# Mutating an antibody Fv against a GntR-type helix-turn-helix protein

Target sequence: MAEYEWQRIARTIEEEIRSGRIPPGGALPGIVRLAEARGVADRTVRRALRDLRERGLIETLPHKGSFVVDPLPSTTAPEADQPSG

Starting Fv sequences: VH: EVQLQESGPSLVKPSQTLSLTCSVTGDSVTRRFWSWIRKFPGNKLEYMGYITFNGNTDYHPSLKSRISITRDTSKNQYYLQLNSVTTEDTATYYCARFQPFYWGQGTSVTVSS VL: DIVLTQSPATLSVTPGDSVSLSCRASQSVSDELHWYQQKSHESPRLLIKYGDTLNSGIPSRFSGSGSGTDFTLSINSVETEDFGMYFCQQYDYWPLTFGGGTKLEIK

Predicted structure:
């Protein structure tokens, strides 16, 4: 098996972020709604969101949810270390 | 690398306003979230609040009536303002990049007449 | 507010001993629990994130375990540089909270 469920969830959310379907500064759906929509357990979504946070694509606030970083990091950097002009 | 440096007065009188500056290098205050945290005598830590990349803020409920966190994107700095201080606000104050926290060096503030 | 209770408050050991530090949350914080070390006159340093993940650059003698309400930081064969304060911090509920700390000191 080449990909765990949480990896698939992280990848598809990243695609939505990179395509602009979830724009910079935009909110992701909550963990419960994502888990229901994707047919996975809450912990699977939580693991996917952790991956996206570690890679600098989102920030998460308790009781407020997860948000796409603005501006987005460069795809050539390992983290969000490039400022946007 | 990201570096955070606190600056401001080391002594403030009761009832006055404490104002601190965090100077950020190696990252932009318009990215990620930026925090103020304080450590009291006796090693108790309190998370005071944050400012987001959009400029929105959220504060510890016990401080909400007297705290303000702001930023100046042109100077790449963000600020703490704490009104109506008492001796119980004596602490070491840290700025920190939100999450995981990357902490500044801290600045010691004493509130005394 | 989520209360994080760290025990023991003070732990006196000799270098070479192995130790475990406890952090108990008043309700589940899932895996959103982080451990920091703070030595005298230094800023806190992140050791363990998400309960069990060693931060980059941290010696492998440090490890974390637990989830939900009960978390443990373990130091295998304490070195003299390890003495100082250790704090847990939860990120699952607002406001964010810290434990009261465990002081690791030389016996």
């Amino acid at each position: 098996m080449a990909e765990y469920e949480w990896q698939r969830i992280a990848r598809t959310i990243e695609e939505e972020i990179r395509s602009g379907r979830i724009p910079p500064g935009g909110a992701l759906p909550g963990i419960v709604r994502l888990a229901e929509a994707r047919g996975v357990a809450d912990r699977t979504v939580r693991r996917a969101l952790r991956d996206l946070r570690e890679r600098g694509l989102i920030e998460t606030l308790p009781h407020k949810g997860s948000f796409v970083v603005d501006p987005l990091p460069s795809t050539t950097a390992p983290e969000a270390d490039q400022p946007s002009g | 690398e990201v570096q955070l440096q606190e600056s401001g007065p080391s002594l403030v009188k009761p009832s006055q306003t404490l104002s601190l500056t965090c100077s950020v290098t190696g990252d932009s205050v318009t990215r990620r979230f930026w925090s103020w945290i304080r450590k009291f005598p006796g090693n108790k830590l309190e998370y005071m609040g944050y400012i987001t990349f959009n400029g929105n803020t959220d504060y510890h409920p016990s401080l909400k009536s007297r705290i303000s966190i702001t930023r100046d994107t042109s100077k790449n700095q963000y600020y703490l303002q704490l009104n109506s201080v008492t001796t119980e606000d004596t602490a070491t104050y840290y700025c920190a990049r939100f999450q995981p926290f990357y902490w500044g060096q801290g600045t010691s503030v004493t509130v005394s007449s | 507010d989520i209360v994080l209770t760290q025990s023991p408050a003070t732990l006196s050991v000799t270098p070479g001993d192995s130790v475990s530090l406890s952090c108990r949350a008043s309700q589940s914080v899932s895996d959103e629990l982080h451990w920091y070390q703070q030595k005298s006159h230094e800023s806190p340093r992140l050791l363990i994130k998400y309960g069990d993940t060693l931060n980059s650059g941290i010696p492998s003698r440090f490890s974390g375990s637990g989830s939900g309400t009960d978390f443990t930081l373990s130091i295998n064969s304490v070195e003299t540089e390890d003495f100082g304060m250790y704090f847990c911090q939860q990120y699952d509920y607002w406001p964010l909270t810290f434990g009261g700390g465990t002081k690791l000191e030389i016996k």

The target is an HTH GntR-type domain-containing protein from Streptomycetaceae. Its site combines a charged helical surface (Arg46, Arg50, Arg53, Glu54) with strands and loops running from Glu59 to Pro73. Initially, the light chain faces the helical surface, while heavy-chain aromatics cover target Glu59, Leu61 and Val69.

All structures and binding effects described here are predicted by computation, not measured in a laboratory. Each chain is numbered sequentially. Every candidate is built on and compared with the current lead, at first the starting design.

## Light-chain Tyr91Leu

This mutation sends computed binding sharply down and is discarded. In CDR-L3, Tyr91 hydrogen-bonds to the backbone of target Thr60. Leucine cannot make that bond, but the candidate has no reliably modelled complex, so the cause remains unclear.

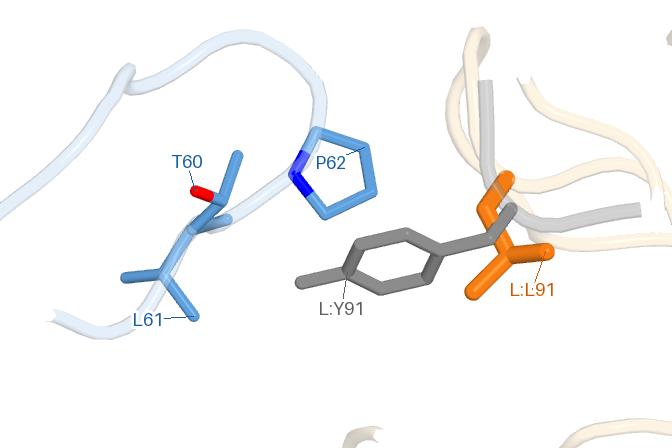
Light-chain Tyr91Leu near target Thr60, Leu61 and Pro62, with the old side chain gray, the new one orange and target residues blue. In every panel, a dashed line is a polar contact in that particular model; the text follows the consensus of the predictions, so the two can differ.

## Light-chain Tyr91Ser

With serine here, computed binding goes up, making this candidate the current lead. Ser91 also forgoes the Thr60 bond and only grazes target Pro62. The Fv repositions: light-chain Tyr50 gains a hydrogen bond to target Arg53, while heavy-chain Arg32 loses its salt bridge to target Glu59. The Thr60 bond is evidently dispensable, and the benefit may come from the new placement.

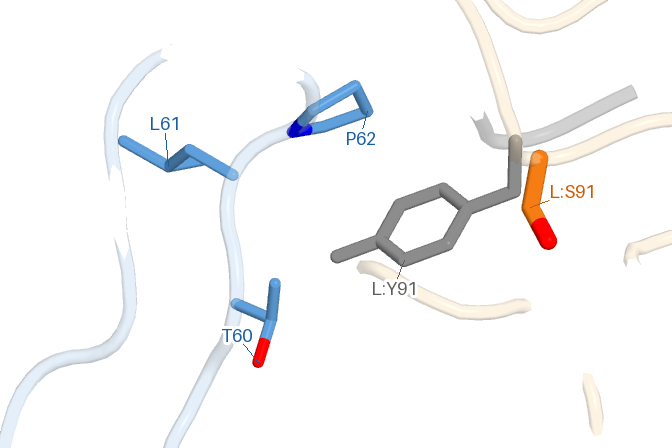
Light-chain Tyr91Ser beside target Thr60, Leu61 and Pro62.

## Light-chain Asp31Thr + Tyr50Asp

Computed binding falls steeply, and the pair is rejected. In the current lead, Asp31 of CDR-L1 forms a salt bridge with target Arg50, while Tyr50 of CDR-L2 lies against that arginine and hydrogen-bonds to Arg53. Aspartate suits arginines in charge but lacks a ring's broad surface. No dependable complex emerges, and the two effects cannot be separated.

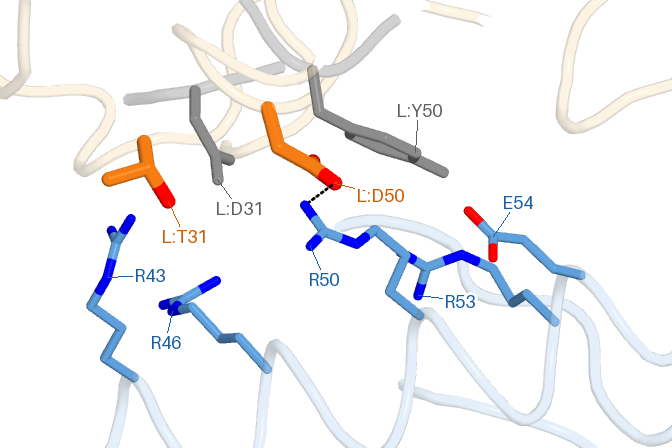
Light-chain Asp31Thr + Tyr50Asp with target Arg46, Arg50, Arg53 and Glu54.

## Heavy-chain Phe53Trp + light-chain Asp31Tyr + Tyr93Trp

These larger aromatics bring computed binding down and are not kept. Trp53 in CDR-H2 covers the same target residues as phenylalanine (Glu59, Phe67, Val68, Val69), and Trp93 in CDR-L3 still meets His63. Tyr31 trades the Arg50 salt bridge for packing and a hydrogen bond with target Arg43. The tryptophans thus add bulk without new partners, although no single mutation can be blamed.

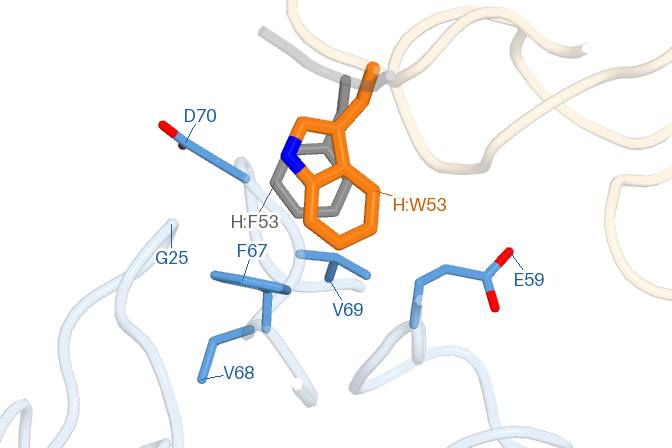
Heavy-chain Phe53Trp among target Glu59, Phe67, Val68 and Val69.

## Heavy-chain Phe98Tyr + Phe101Tyr + light-chain Ser30His

Computed binding rises, and all three mutations enter the current lead. In CDR-H3, Tyr98 retains target Leu61 but leaves Pro62, and the added hydroxyl of Tyr101 bonds to target Glu54. His30 in CDR-L1 rests against target Arg46, where serine had no lasting contact. Heavy-chain Tyr50 and Asp58 also gain hydrogen bonds to target His63, though some contacts with Glu59, Phe67 and Val69 disappear. The gain belongs to the combination.

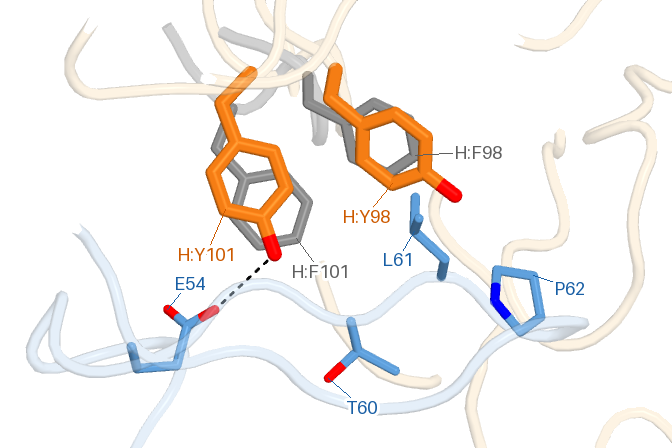
Heavy-chain Phe98Tyr + Phe101Tyr with target Glu54, Thr60, Leu61 and Pro62.

## Heavy-chain Phe33Tyr

One added hydroxyl drives computed binding far down, so phenylalanine stays. Phe33 in CDR-H1 lies against target Glu59 and Leu61; tyrosine instead hydrogen-bonds to the Thr60 backbone. The Fv moves, separating heavy-chain Tyr50 from target His63 and heavy-chain Tyr98 from Leu61. Satisfying the hydroxyl appears to cost the surrounding packing.

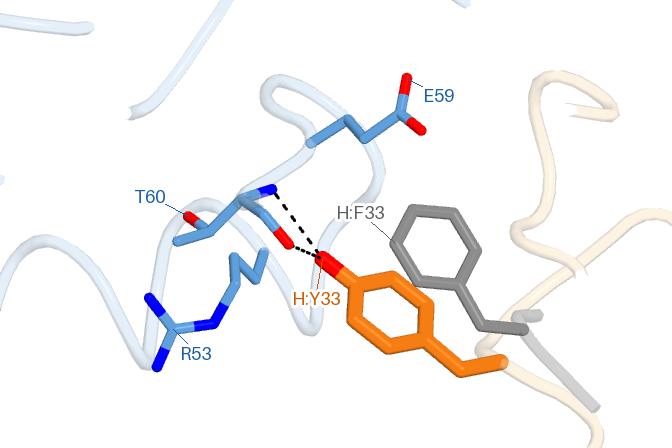
Heavy-chain Phe33Tyr near target Arg53, Glu59 and Thr60, with the old binder overlaid on the new pose.

## Heavy-chain Phe53Tyr + Asp58Gly

Computed binding holds about level, and the current lead stands. Tyr53 keeps target Gly25 and Val69, reaches Asp70 and hydrogen-bonds to the Val68 backbone. Gly58, also in CDR-H2, surrenders aspartate's hydrogen bond to target His63 and salt bridge to Lys64. Gains and losses may cancel, or each may matter little.

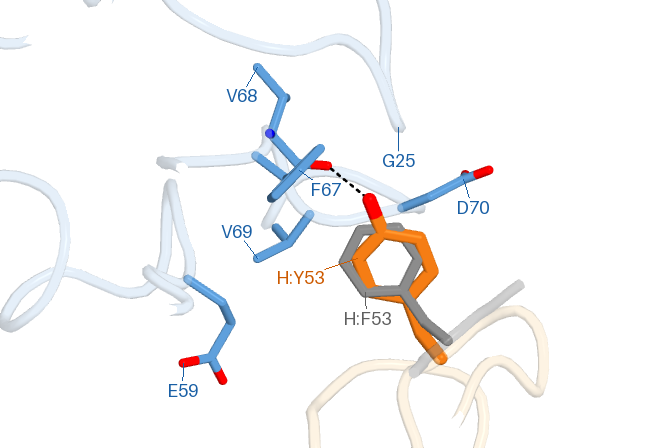
Heavy-chain Phe53Tyr beside target Gly25, Val68, Val69 and Asp70.

## Light-chain Tyr50Trp + Leu96Tyr

This pair takes computed binding a long way down and is dropped. Tyr50 had lain against target Arg50 and Glu54, hydrogen-bonding to Arg53 and Glu54, while Leu96 in CDR-L3 brushed Pro62. Either larger side chain could crowd the interface, but the complex is too uncertain to tell.

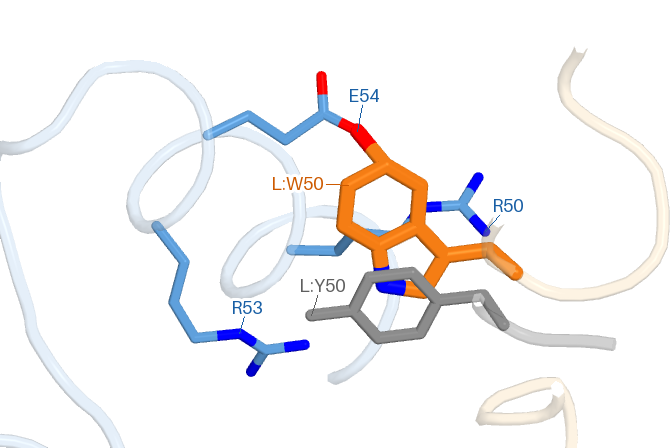
Light-chain Tyr50Trp with target Arg50, Arg53 and Glu54.

## Heavy-chain Arg32Leu + Phe53Tyr + light-chain Tyr50Phe

A large fall in computed binding rules out this candidate. Position 32 in CDR-H1 touches the target only lightly with either side chain, and Tyr53 again bonds to the target Val68 backbone. Light-chain Phe50 preserves packing but loses the hydrogen bonds to target Arg53 and Glu54, and heavy-chain Tyr50 releases His63. The missing light-chain hydroxyl is a plausible cause, though not an isolated one.

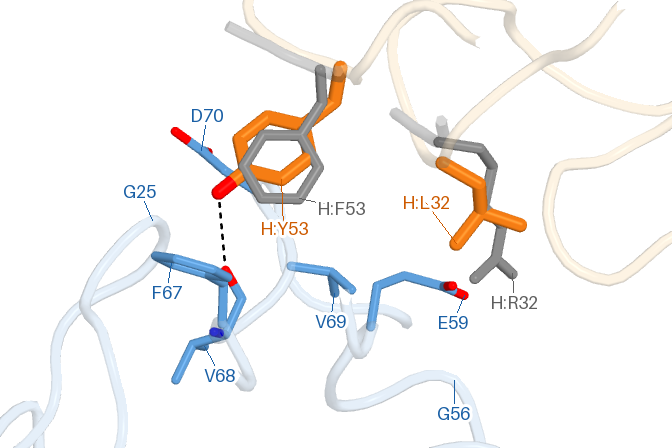
Heavy-chain Arg32Leu + Phe53Tyr near target Gly25, Gly56, Glu59, Val68 and Val69.

## Heavy-chain Thr52Asn + light-chain Glu32Asp + Tyr50Phe

Computed binding drops heavily, leaving the current lead unchanged. Thr52 in CDR-H2 had only skimmed target Leu61. Shortening Glu32 in CDR-L1 could strain its salt bridge with target Arg53, while Phe50 removes a hydroxyl bonded to the same arginine. Without a trustworthy complex, this remains an inference.

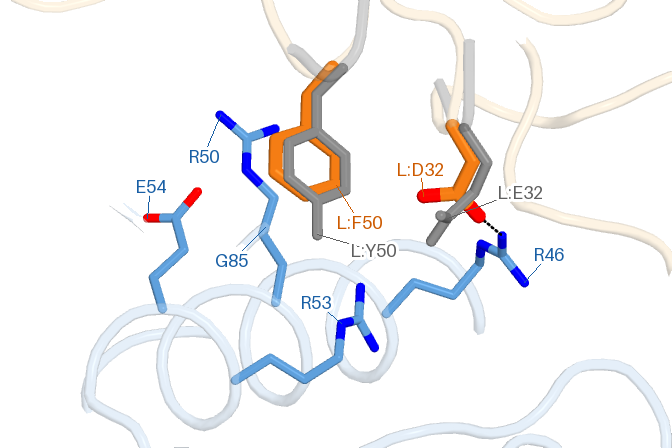
Light-chain Glu32Asp + Tyr50Phe with target Arg50, Arg53 and Glu54.

## Heavy-chain Tyr101Phe + light-chain Ser91Leu

Computed binding scarcely moves, and neither mutation is adopted. Phe101 loses the hydrogen bond to target Glu54, and Leu91 grazes Pro62 much as serine does. Leucine at this position was very costly in the starting design, so its effect seems to depend on the surrounding sequence.

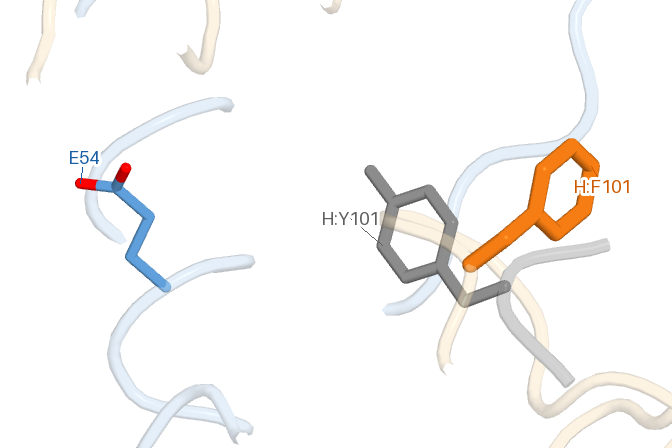
Heavy-chain Tyr101Phe beside target Glu54.

## Heavy-chain Asp58Asn + Tyr98His

Here computed binding goes down sharply, and the candidate is set aside without a credible complex. Asn58 removes the charge that paired with target Lys64, and His98 offers a smaller, more polar ring where tyrosine covered Leu61. Since glycine at 58 was tolerated in another pairing, suspicion leans toward His98.

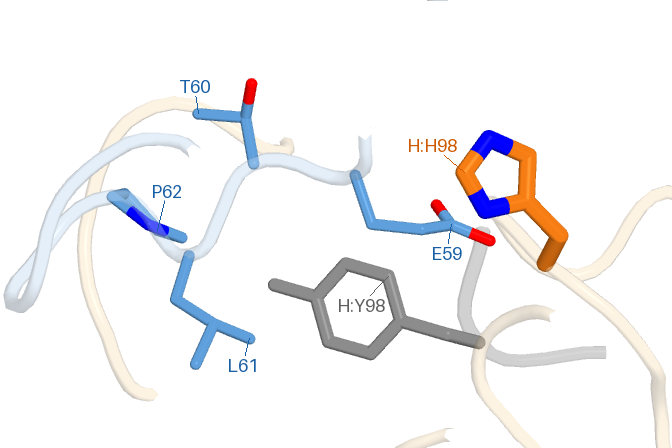
Heavy-chain Tyr98His near target Thr60, Leu61 and Pro62, with the variant overlaid on the earlier design's pose.

## Heavy-chain Tyr101Phe + light-chain Asp31Glu

Together these mutations raise computed binding and define the current lead. Phe101 retains only a faint contact with target Glu54, and Glu31 gives up the Arg50 salt bridge without finding a stable partner. The contacts do not explain the gain, but they suggest that neither polar interaction is required.

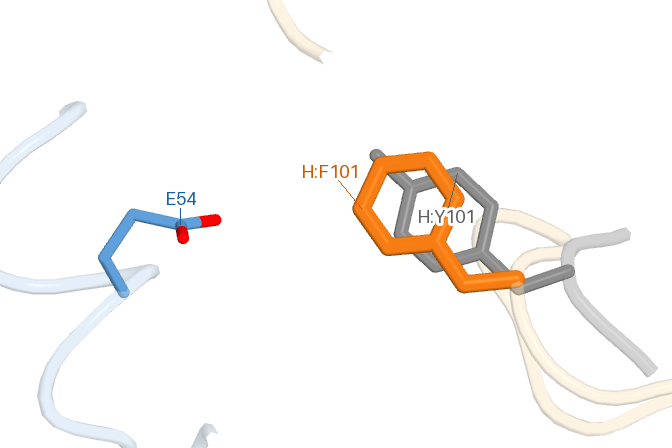
Heavy-chain Tyr101Phe next to target Glu54.

## Heavy-chain Asp58Glu + light-chain Leu96Gly

Computed binding declines, so both mutations are left behind. The longer Glu58 preserves the salt bridge to target Lys64 but not the hydrogen bond to His63, and Gly96 loses leucine's light touch on Pro62. As the Fv resettles, heavy-chain Tyr50 stops packing against His63. A looser hold on this loop may be responsible.

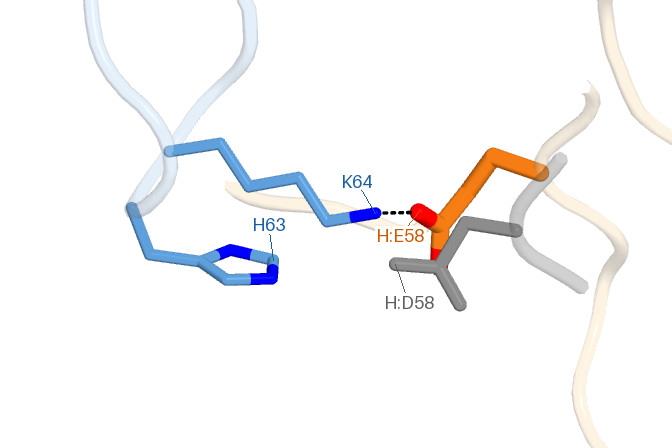
Heavy-chain Asp58Glu with target His63 and Lys64.

## Light-chain Asp92Val + Trp94Gly + Leu96Trp

Remodelling CDR-L3 in this way lowers computed binding greatly, and the current lead remains. Val92, like aspartate, hardly reaches target Pro62, whereas Trp96 presses against it. Gly94 replaces ring packing on target His63 with a backbone hydrogen bond. The Fv reorients, and the heavy chain gains contacts through Arg32 but loses others with target His63, Lys64 and Val69. Moving the bulk from 94 to 96 probably fits the loop poorly.

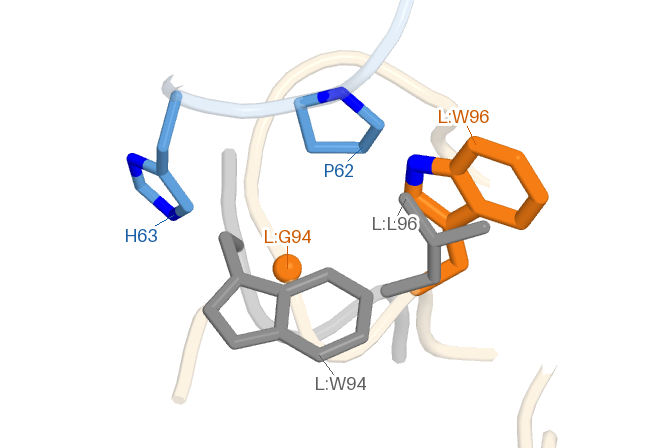
Light-chain Trp94Gly + Leu96Trp beside target Pro62 and His63.

## Heavy-chain Gln99Asn

This mutation leaves computed binding essentially unchanged and is not retained. Gln99 in CDR-H3 only just reaches target Arg53, and the shorter asparagine has no persistent contact. That marginal interaction appears to contribute little.

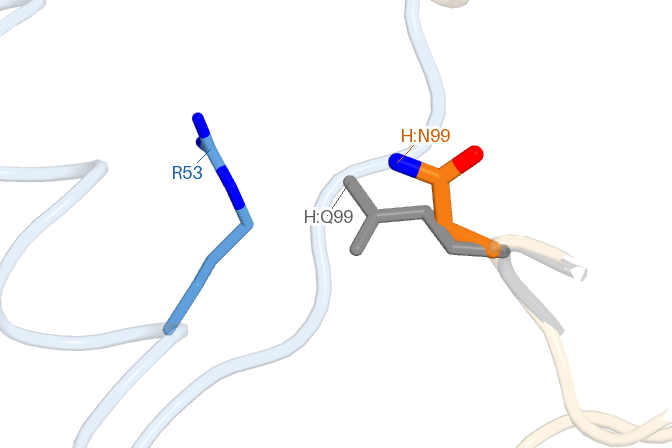
Heavy-chain Gln99Asn near target Arg53.

## Heavy-chain Gly26Lys + Tyr50Ser

Computed binding stays about the same, as does the current lead. Lys26 in CDR-H1 loses glycine's slight contact with target Ser84, and Ser50 in CDR-H2 abandons packing against Leu61 and His63. The Fv adjusts, bringing heavy-chain Asp58 against target Leu61 and light-chain Leu96 against Pro62, which may compensate for the missing ring.

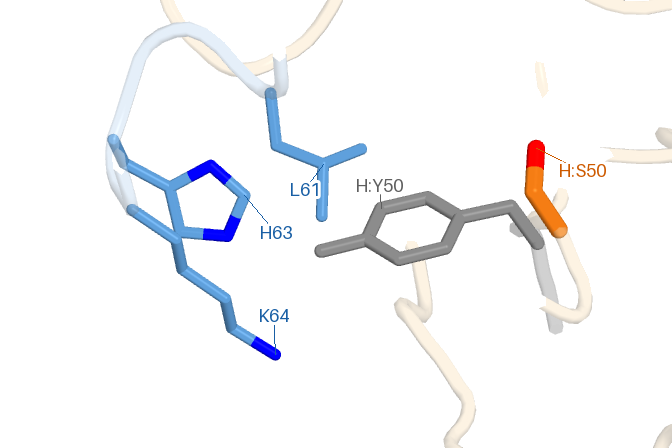
Heavy-chain Tyr50Ser with target Leu61, His63 and Lys64.

## Heavy-chain Val29Ile + Asp58Gly + light-chain Asn55His

Computed binding goes up, and this candidate becomes the current lead. Neither heavy-chain 29 (CDR-H1) nor light-chain 55 (CDR-L2) holds a contact with the target before or after, and Gly58 gives up the bonds to His63 and Lys64. Meanwhile, heavy-chain Tyr98 settles against target Thr60 and light-chain Leu96 against Pro62. Closer packing may explain the gain, but no mutation can take individual credit.

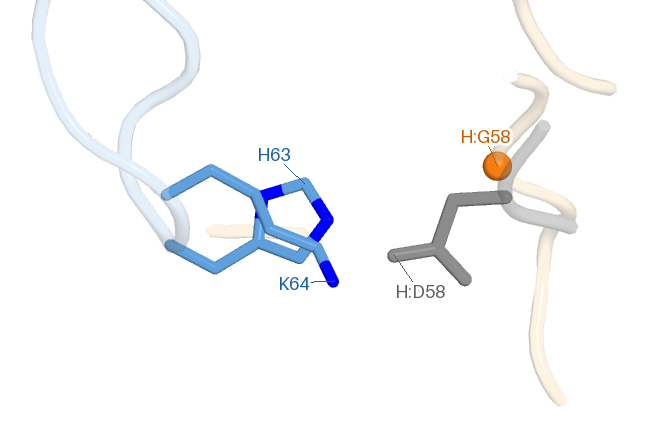
Heavy-chain Asp58Gly beside target His63 and Lys64.

## The resulting design

This last lead is the best overall, with a confidently modelled interface and computed binding far above the start. It carries heavy-chain Val29Ile + Asp58Gly + Phe98Tyr and light-chain Ser30His + Asp31Glu + Asn55His + Tyr91Ser; heavy-chain 101 has returned to phenylalanine.

Final Fv sequences: VH: EVQLQESGPSLVKPSQTLSLTCSVTGDSITRRFWSWIRKFPGNKLEYMGYITFNGNTGYHPSLKSRISITRDTSKNQYYLQLNSVTTEDTATYYCARYQPFYWGQGTSVTVSS VL: DIVLTQSPATLSVTPGDSVSLSCRASQSVHEELHWYQQKSHESPRLLIKYGDTLHSGIPSRFSGSGSGTDFTLSINSVETEDFGMYFCQQSDYWPLTFGGGTKLEIK

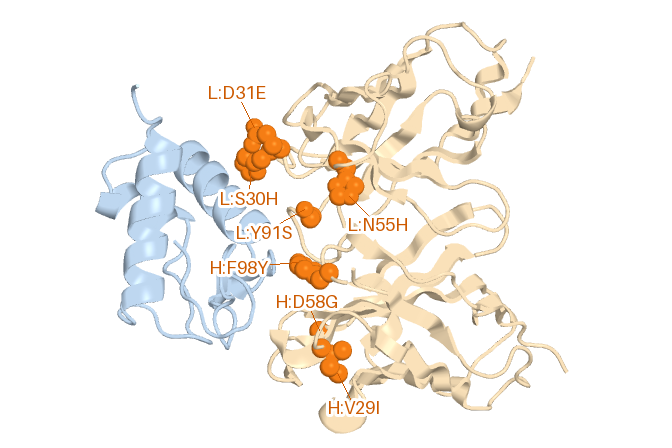
The whole final complex, with the target pale blue, the binder pale orange and side chains that differ from the start as orange spheres.

## What the target wants from a binder

Along the target's strands and loops, the predictions favor aromatic packing: heavy-chain Phe33 over Glu59 and Leu61, Tyr98 over Thr60 and Leu61, and Phe53 over Phe67 to Val69. Light-chain Trp94 and the seemingly more replaceable heavy-chain Tyr50 meet target His63, while a medium-sized aliphatic residue, light-chain Leu96, suits Pro62.

On the helical surface, they favor light-chain tyrosine at 50 against target Arg50 and Glu54, glutamate at 32 for Arg53, framework lysine at 49 for Glu54, and histidine at 30 beside Arg46. Serine is preferred to tyrosine at light-chain 91, and the salt bridges to target Arg50 and Lys64 appear optional.

The clearest thing to avoid is a hydroxyl on heavy-chain Phe33. Replacing light-chain Tyr50, putting histidine at heavy-chain 98 and introducing large rings at light-chain 96 also accompany large predicted losses, although each is tested only in combination. Overall, the predictions favor preserving the packing around target Leu61, Pro62 and His63 over adding polar bonds that disturb it.